The starting design is an 89-residue minibinder that lays its second and third helices against a putative bacterial pre-16S rRNA nuclease.

Target: MGRVLALDWGRVRIGVALSDPTGSLASPYRTLSARPRETFLRELAGILREEEVELVLIGLPLHMNGSEGESAEAARALAAEVETLGVPVRLWDERLSSFTAESNLREAGRKPSRDKARVDRVAAAILLQEFLDSGES

Starting binder: SSIPEEFRDVKRRVRRFIEEIERGLYDREGILRRLSQFGSELFDILVAAEETSQRIFMFVMKMKRAHEAFERTGDVEELVRALREALKN

The binder's Phe43, Leu46, Val47, Phe57 and Met61 cover a largely nonpolar target surface that includes Val119, Val122 and Ile126. Nearby, its Asp44, Lys64 and Arg65 form salt bridges with the target's Lys111, Glu130 and Asp133, respectively. Every structure and outcome here comes from computer prediction, and none from experiment. Edits are always to the binder, and each variant is built from and compared with the best so far, called the working design.

Q: Would Met58 to Ala strengthen the binder's predicted grip?

A: No, it weakens it greatly. Met58 rests against the target's Leu25, and with alanine the binder cannot be placed reliably. Alanine's short side chain may leave that nonpolar contact unfilled.

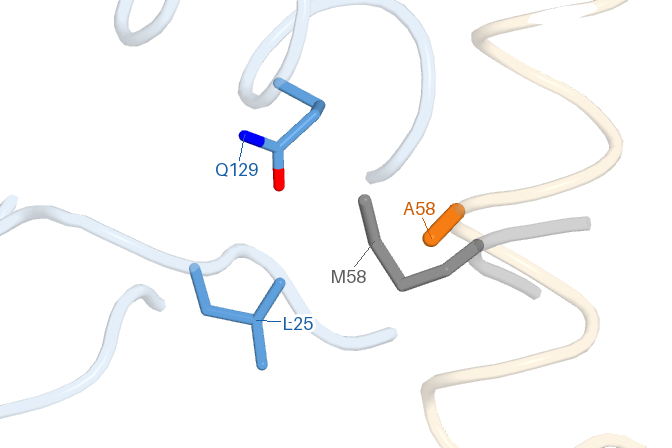
Met58 to Ala near the target's Leu25 and Gln129, with the old side chain gray, the new one orange and target residues blue. Only one of the repeated predictions is pictured each time, with dashes for its possible hydrogen bonds; the text follows the consensus of the predictions, so the two can differ.

Q: Do Glu6 to Arg, Ala49 to Leu and His67 to Phe undermine the working design's predicted binding?

A: Yes, severely. Beforehand, Glu6 has no stable partner, His67 grazes the target's Thr100, and the backbone of loop residue Ala49 hydrogen-bonds to the target's Arg118. The variant's position is uncertain, and no single edit can be blamed.

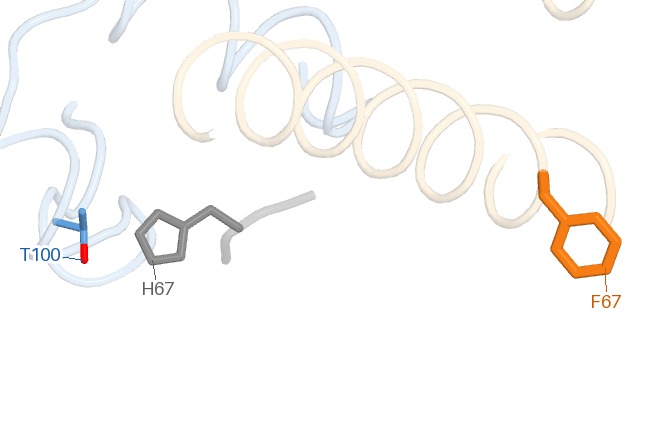
His67 to Phe near the target's Thr100, overlaid on the earlier pose.

Q: If I introduce Ala49 to Ile, Glu68 to Asp and Glu71 to Asp, does predicted binding go down?

A: Yes, it drops sharply, and no dependable arrangement emerges. Aspartate keeps the negative charge that Glu68 holds near the target's Glu130, while Glu71 only brushes the target. A bulkier residue again replaces Ala49, so crowding in the loop is a possible, unproven cause.

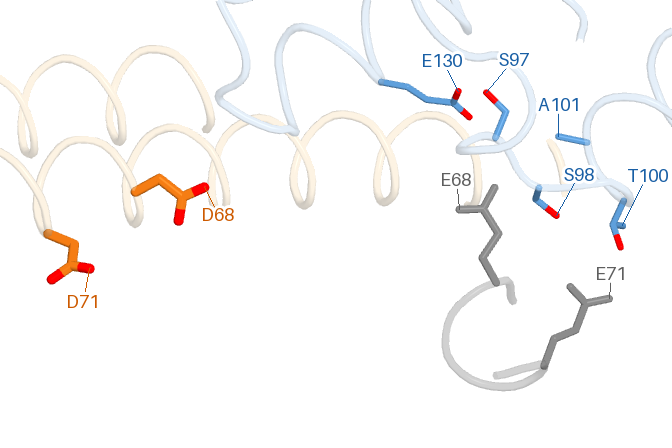
Glu68 to Asp and Glu71 to Asp near the target's Ser98, Thr100 and Glu130, overlaid on the earlier pose.

Q: Is the variant with Leu46 to Ile, Met61 to Leu and Glu68 to Lys predicted to be the better binder?

A: No, it is predicted to be worse. Ile46 still meets the target's Val122, and Leu61 its Ile126 and Gln129. Lys68 removes the like-charge pairing with the target's Glu130 but only skims Arg95 to Ser97. The binder's Met58 also loses Leu25, which may contribute.

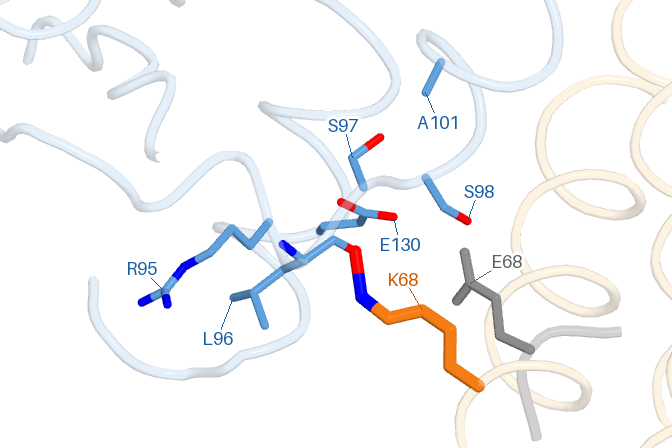
Glu68 to Lys near the target's Arg95, Leu96, Ser97 and Glu130.

Q: Would Phe43 to Arg, Val47 to Thr and Glu50 to Pro tighten the modelled grip?

A: No, they loosen it, leaving the placement in doubt. Phe43 normally covers target residues including Leu105 and Ile126, and Val47 lies against Val119. Polar replacements probably suit this greasy surface poorly, though proline could also disturb the binder's loop.

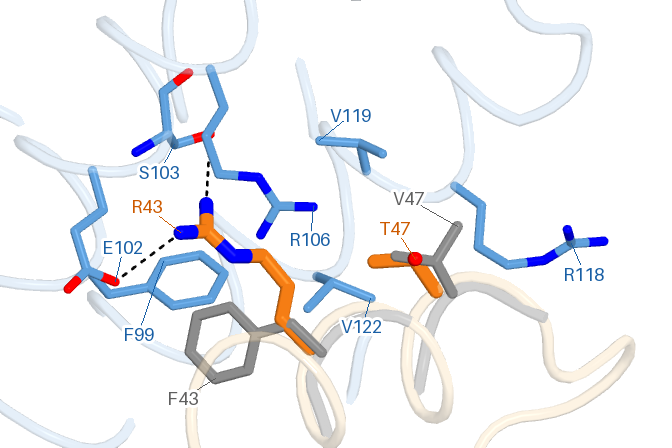
Phe43 to Arg and Val47 to Thr near the target's Phe99, Arg118, Val119 and Val122.

Q: Does Phe57 to Tyr undercut the working design's predicted binding?

A: Yes, badly. Phe57 nestles among the target's Ala26, Ala125, Ile126 and Gln129, whereas the tyrosine variant has no trustworthy fit. The site may lack room for anything larger, or a partner for the hydroxyl.

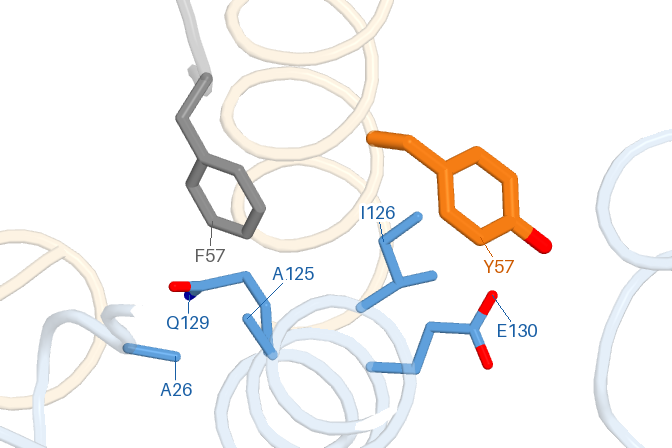
Phe57 to Tyr near the target's Ala26, Ala125, Ile126 and Gln129, overlaid on the earlier pose.

Q: If I change Met61 to Arg, does computed binding fall?

A: Yes, steeply. Met61 lies across the target's Ile126 and Gln129, and with arginine the docking becomes unreliable. Although acidic target residues are close, burying a charge against isoleucine is probably costly.

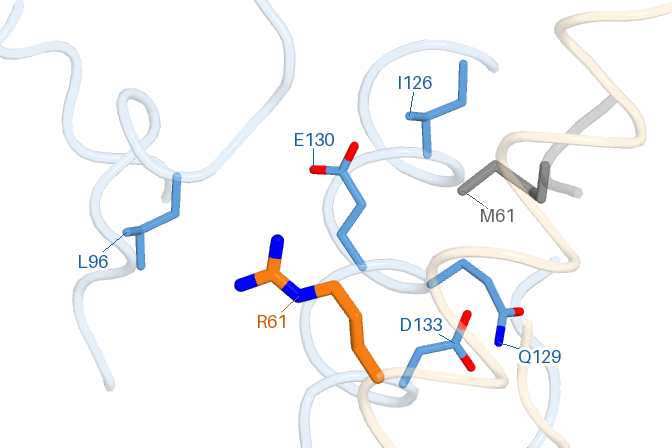
Met61 to Arg near the target's Ile126, Gln129, Glu130 and Asp133, overlaid on the earlier pose.

Q: Is the Asp44 to Tyr variant expected to bind better?

A: Yes, it is, and it becomes the working design. The salt bridge to the target's Lys111 gives way to tyrosine packing against Arg110. The binder shifts: its Glu6 pairs with Arg110, its Val47 leaves Arg114, and its Gln54 loses a hydrogen bond to Ser27. The gain may owe as much to this reseating as to the ring itself.

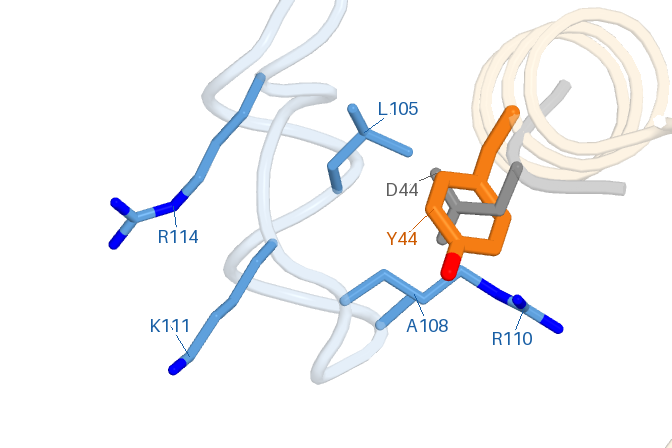
Asp44 to Tyr near the target's Arg110, Lys111 and Arg114.

Q: Would Phe43 to Tyr, Gln54 to Lys and Phe57 to Trp strengthen the predicted hold?

A: No, they weaken it greatly. Phe43 now touches the target's Thr100, Val119, Val122 and Ile126, but tyrosine keeps only Ile126. Lys54 finds no lasting partner. Trp57 hydrogen-bonds to the target's Ala26 backbone and reaches Pro28, yet the binder's Met61 and Lys64 slip off Ile126. Disrupted central packing probably outweighs the new contacts.

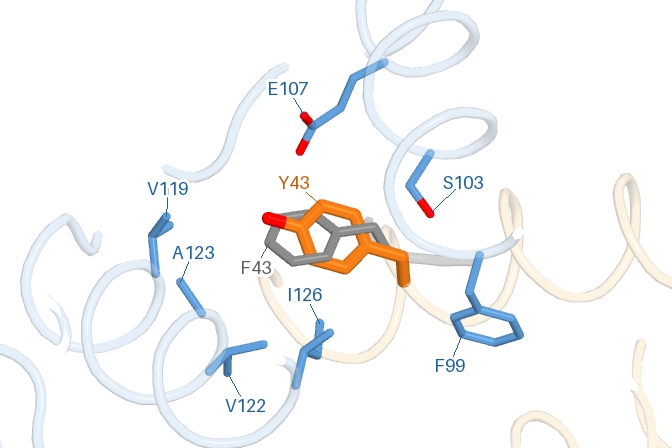
Phe43 to Tyr near the target's Val119, Val122 and Ile126.

Q: Do Val60 to Phe, His67 to Phe and Val76 to Lys undermine the modelled binding?

A: No, they build on it, and all are carried forward. Val60 touches the target's Phe99, while Phe60 extends to Thr100 and Ile126 too. Phe67 settles on Ser98 and Phe99, where histidine has no consistent contact, and the binder's Ser36 gains a hydrogen bond to the Ser98 backbone. Position 76 stays clear of the target. Aromatic packing around Phe99 is the likely benefit, though no edit is isolated and Phe67 also appeared in an earlier losing variant.

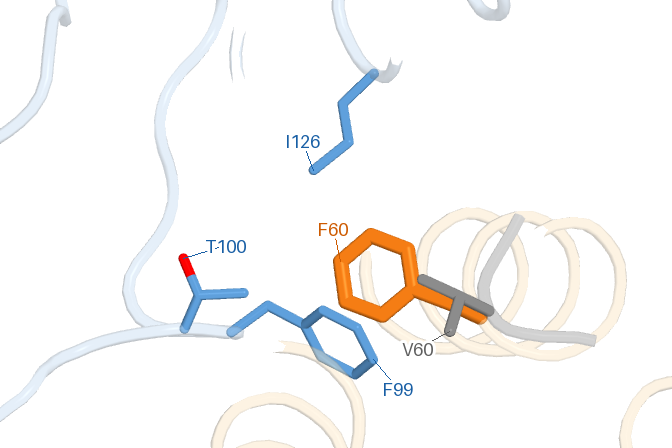
Val60 to Phe near the target's Phe99, Thr100 and Ile126.

Q: If I return Tyr44 to Asp, does predicted binding go down?

A: No, it holds about steady, and the working design keeps tyrosine. The ring now only grazes the target's Leu105 and Lys111, while aspartate forms a salt bridge with Arg114. Other contacts are traded, with the binder's Ser40 losing Ala101 and Leu105. Tyrosine seems to matter less once the new phenylalanines are present.

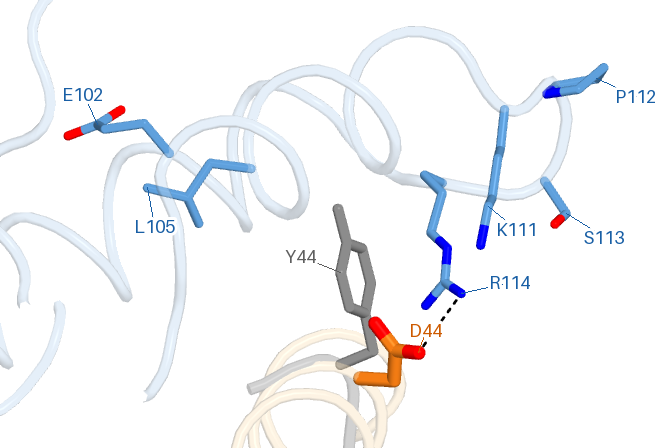
Tyr44 to Asp near the target's Leu105, Lys111 and Arg114.

Q: Is the variant with Glu50 to Leu, Phe57 to Trp and Phe67 to Ile predicted to bind better?

A: No, far worse, with no clear docking position. Glu50 has little target contact to lose, but Phe57 sits against the target's Ala125, Ile126 and Gln129, and Phe67 against Ser98 and Phe99. Changing either ring could be responsible.

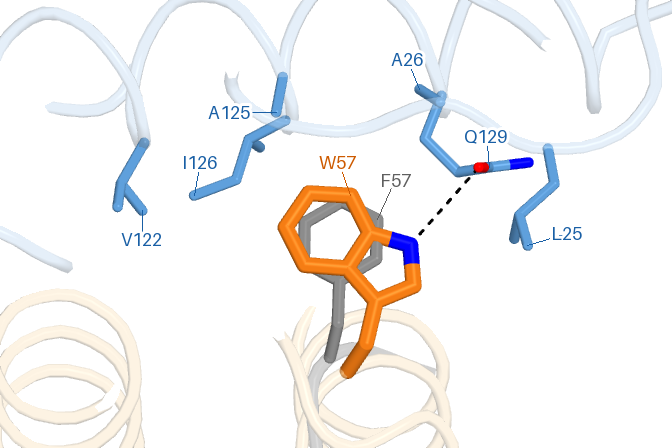
Phe57 to Trp near the target's Ala125, Ile126 and Gln129.

Q: Would Gln54 to Glu firm up the computed grip?

A: No, it stays roughly where it was, so the edit is not kept. Glutamine skims the target's Leu25 to Ser27, and glutamate rests on Leu25. The binder's Leu46 and Thr52 gain hydrogen bonds to the target's Arg118 while its Val47 loses packing there, apparently an even exchange.

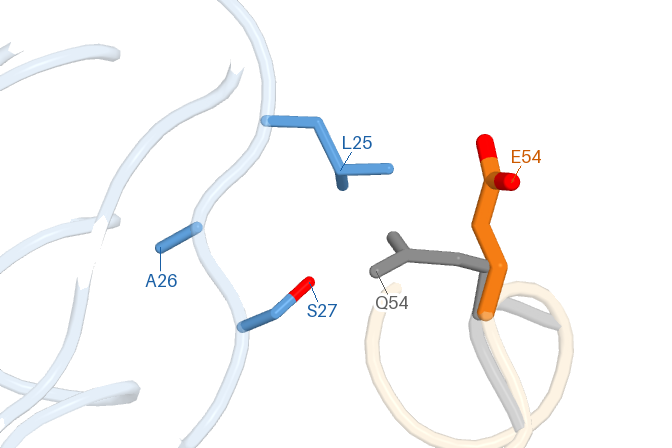
Gln54 to Glu near the target's Leu25, Ala26 and Ser27.

Q: Do Ser40 to Ala, Gln54 to Thr and Met58 to Arg erode the working design's predicted binding?

A: No, the variant keeps pace without replacing it. Ala40 gives up a hydrogen bond to the target's Ala101 backbone but packs against Asn104 and Leu105. Thr54 and Arg58 only brush Leu25. Met58 is already marginal in this pose, which may explain why it can change here although alanine fared so poorly in the starting design.

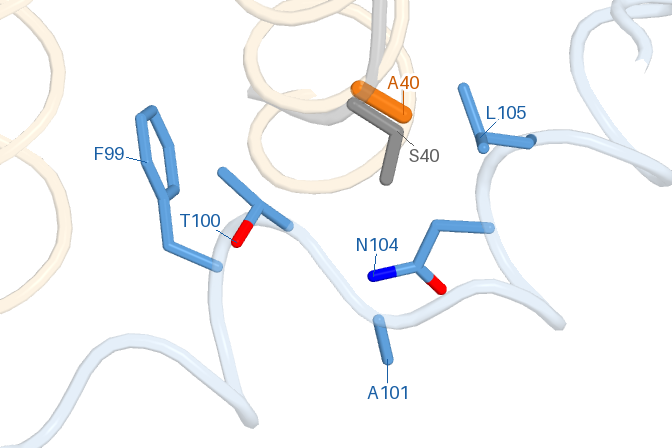
Ser40 to Ala near the target's Ala101, Asn104 and Leu105.

Q: If I change Gln54 to Tyr, does modelled binding drop?

A: No, it is about level, and glutamine stays. Tyrosine leans on the target's Leu25, and the binder's Ser40 gains a hydrogen bond to Asn104. Extra contact at this edge seems to add little.

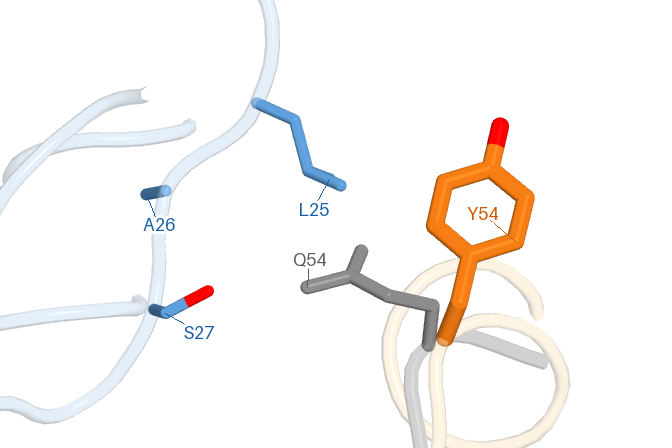
Gln54 to Tyr near the target's Leu25, Ala26 and Ser27.

Q: Is the variant with Val47 to Phe, Thr52 to Ile and Met61 to Phe predicted to be the stronger binder?

A: No, it is predicted to be far weaker. Phe47 trades the target's Val122 for Ala108, Lys111 and Asp115, while Ile52 keeps Pro28. Phe61 loses the target's Ile126, as does the binder's Phe43. The larger side chains may pry the binder off the central patch.

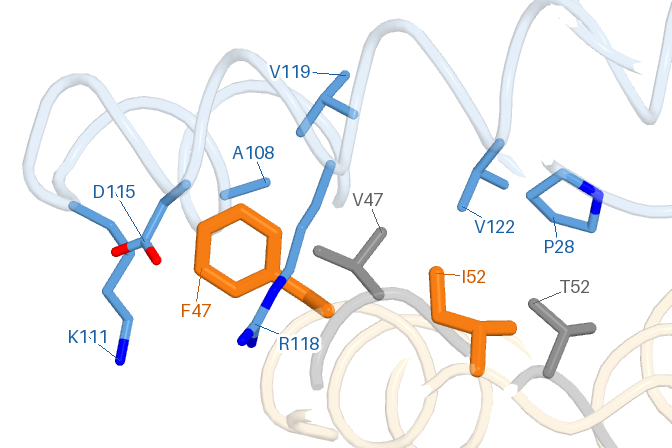
Val47 to Phe and Thr52 to Ile near the target's Pro28, Lys111, Val119 and Val122.

The best design overall carries Asp44 to Tyr, Val60 to Phe, His67 to Phe and Val76 to Lys. It is predicted to bind far better than the start, with a confidently modelled interface.

Final binder: SSIPEEFRDVKRRVRRFIEEIERGLYDREGILRRLSQFGSELFYILVAAEETSQRIFMFFMKMKRAFEAFERTGDKEELVRALREALKN

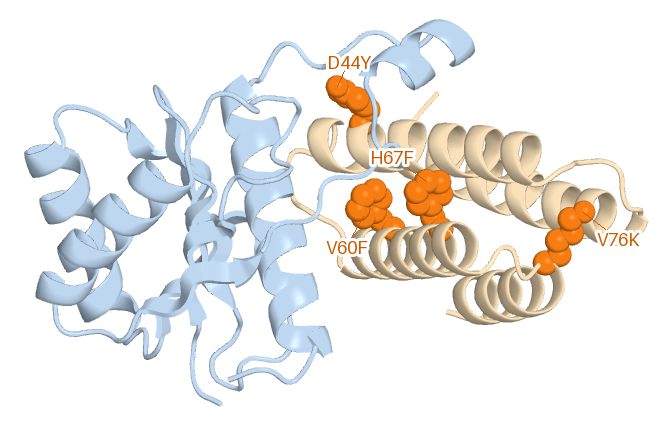
The final complex, with the target pale blue, the binder pale orange and side chains that differ from the start as orange spheres.

For this target, the predictions favor close nonpolar packing over Val119, Val122 and Ile126, supplied by the binder's Phe43, Leu46, Val47, Phe57 and Met61. They also favor aromatic side chains at binder positions 60 and 67, against the target's Phe99. Around this core, the best design keeps backbone hydrogen bonds to the target's Arg118, and salt bridges from its own Glu41, Lys64 and Arg65 to the target's Arg110, Glu130 and Asp133.

In that design, binder position 44 accepts tyrosine or aspartate, and position 54 accepts glutamine, glutamate or tyrosine. The clearest things to avoid are tyrosine at 57, arginine at 61 and, at least in the starting pose, alanine at 58. On weaker evidence from combined edits, the predictions also disfavor polar groups at 43 and 47, bulk at 47 and 49, tryptophan at 57, and changes that pull the binder away from the target's Ile126.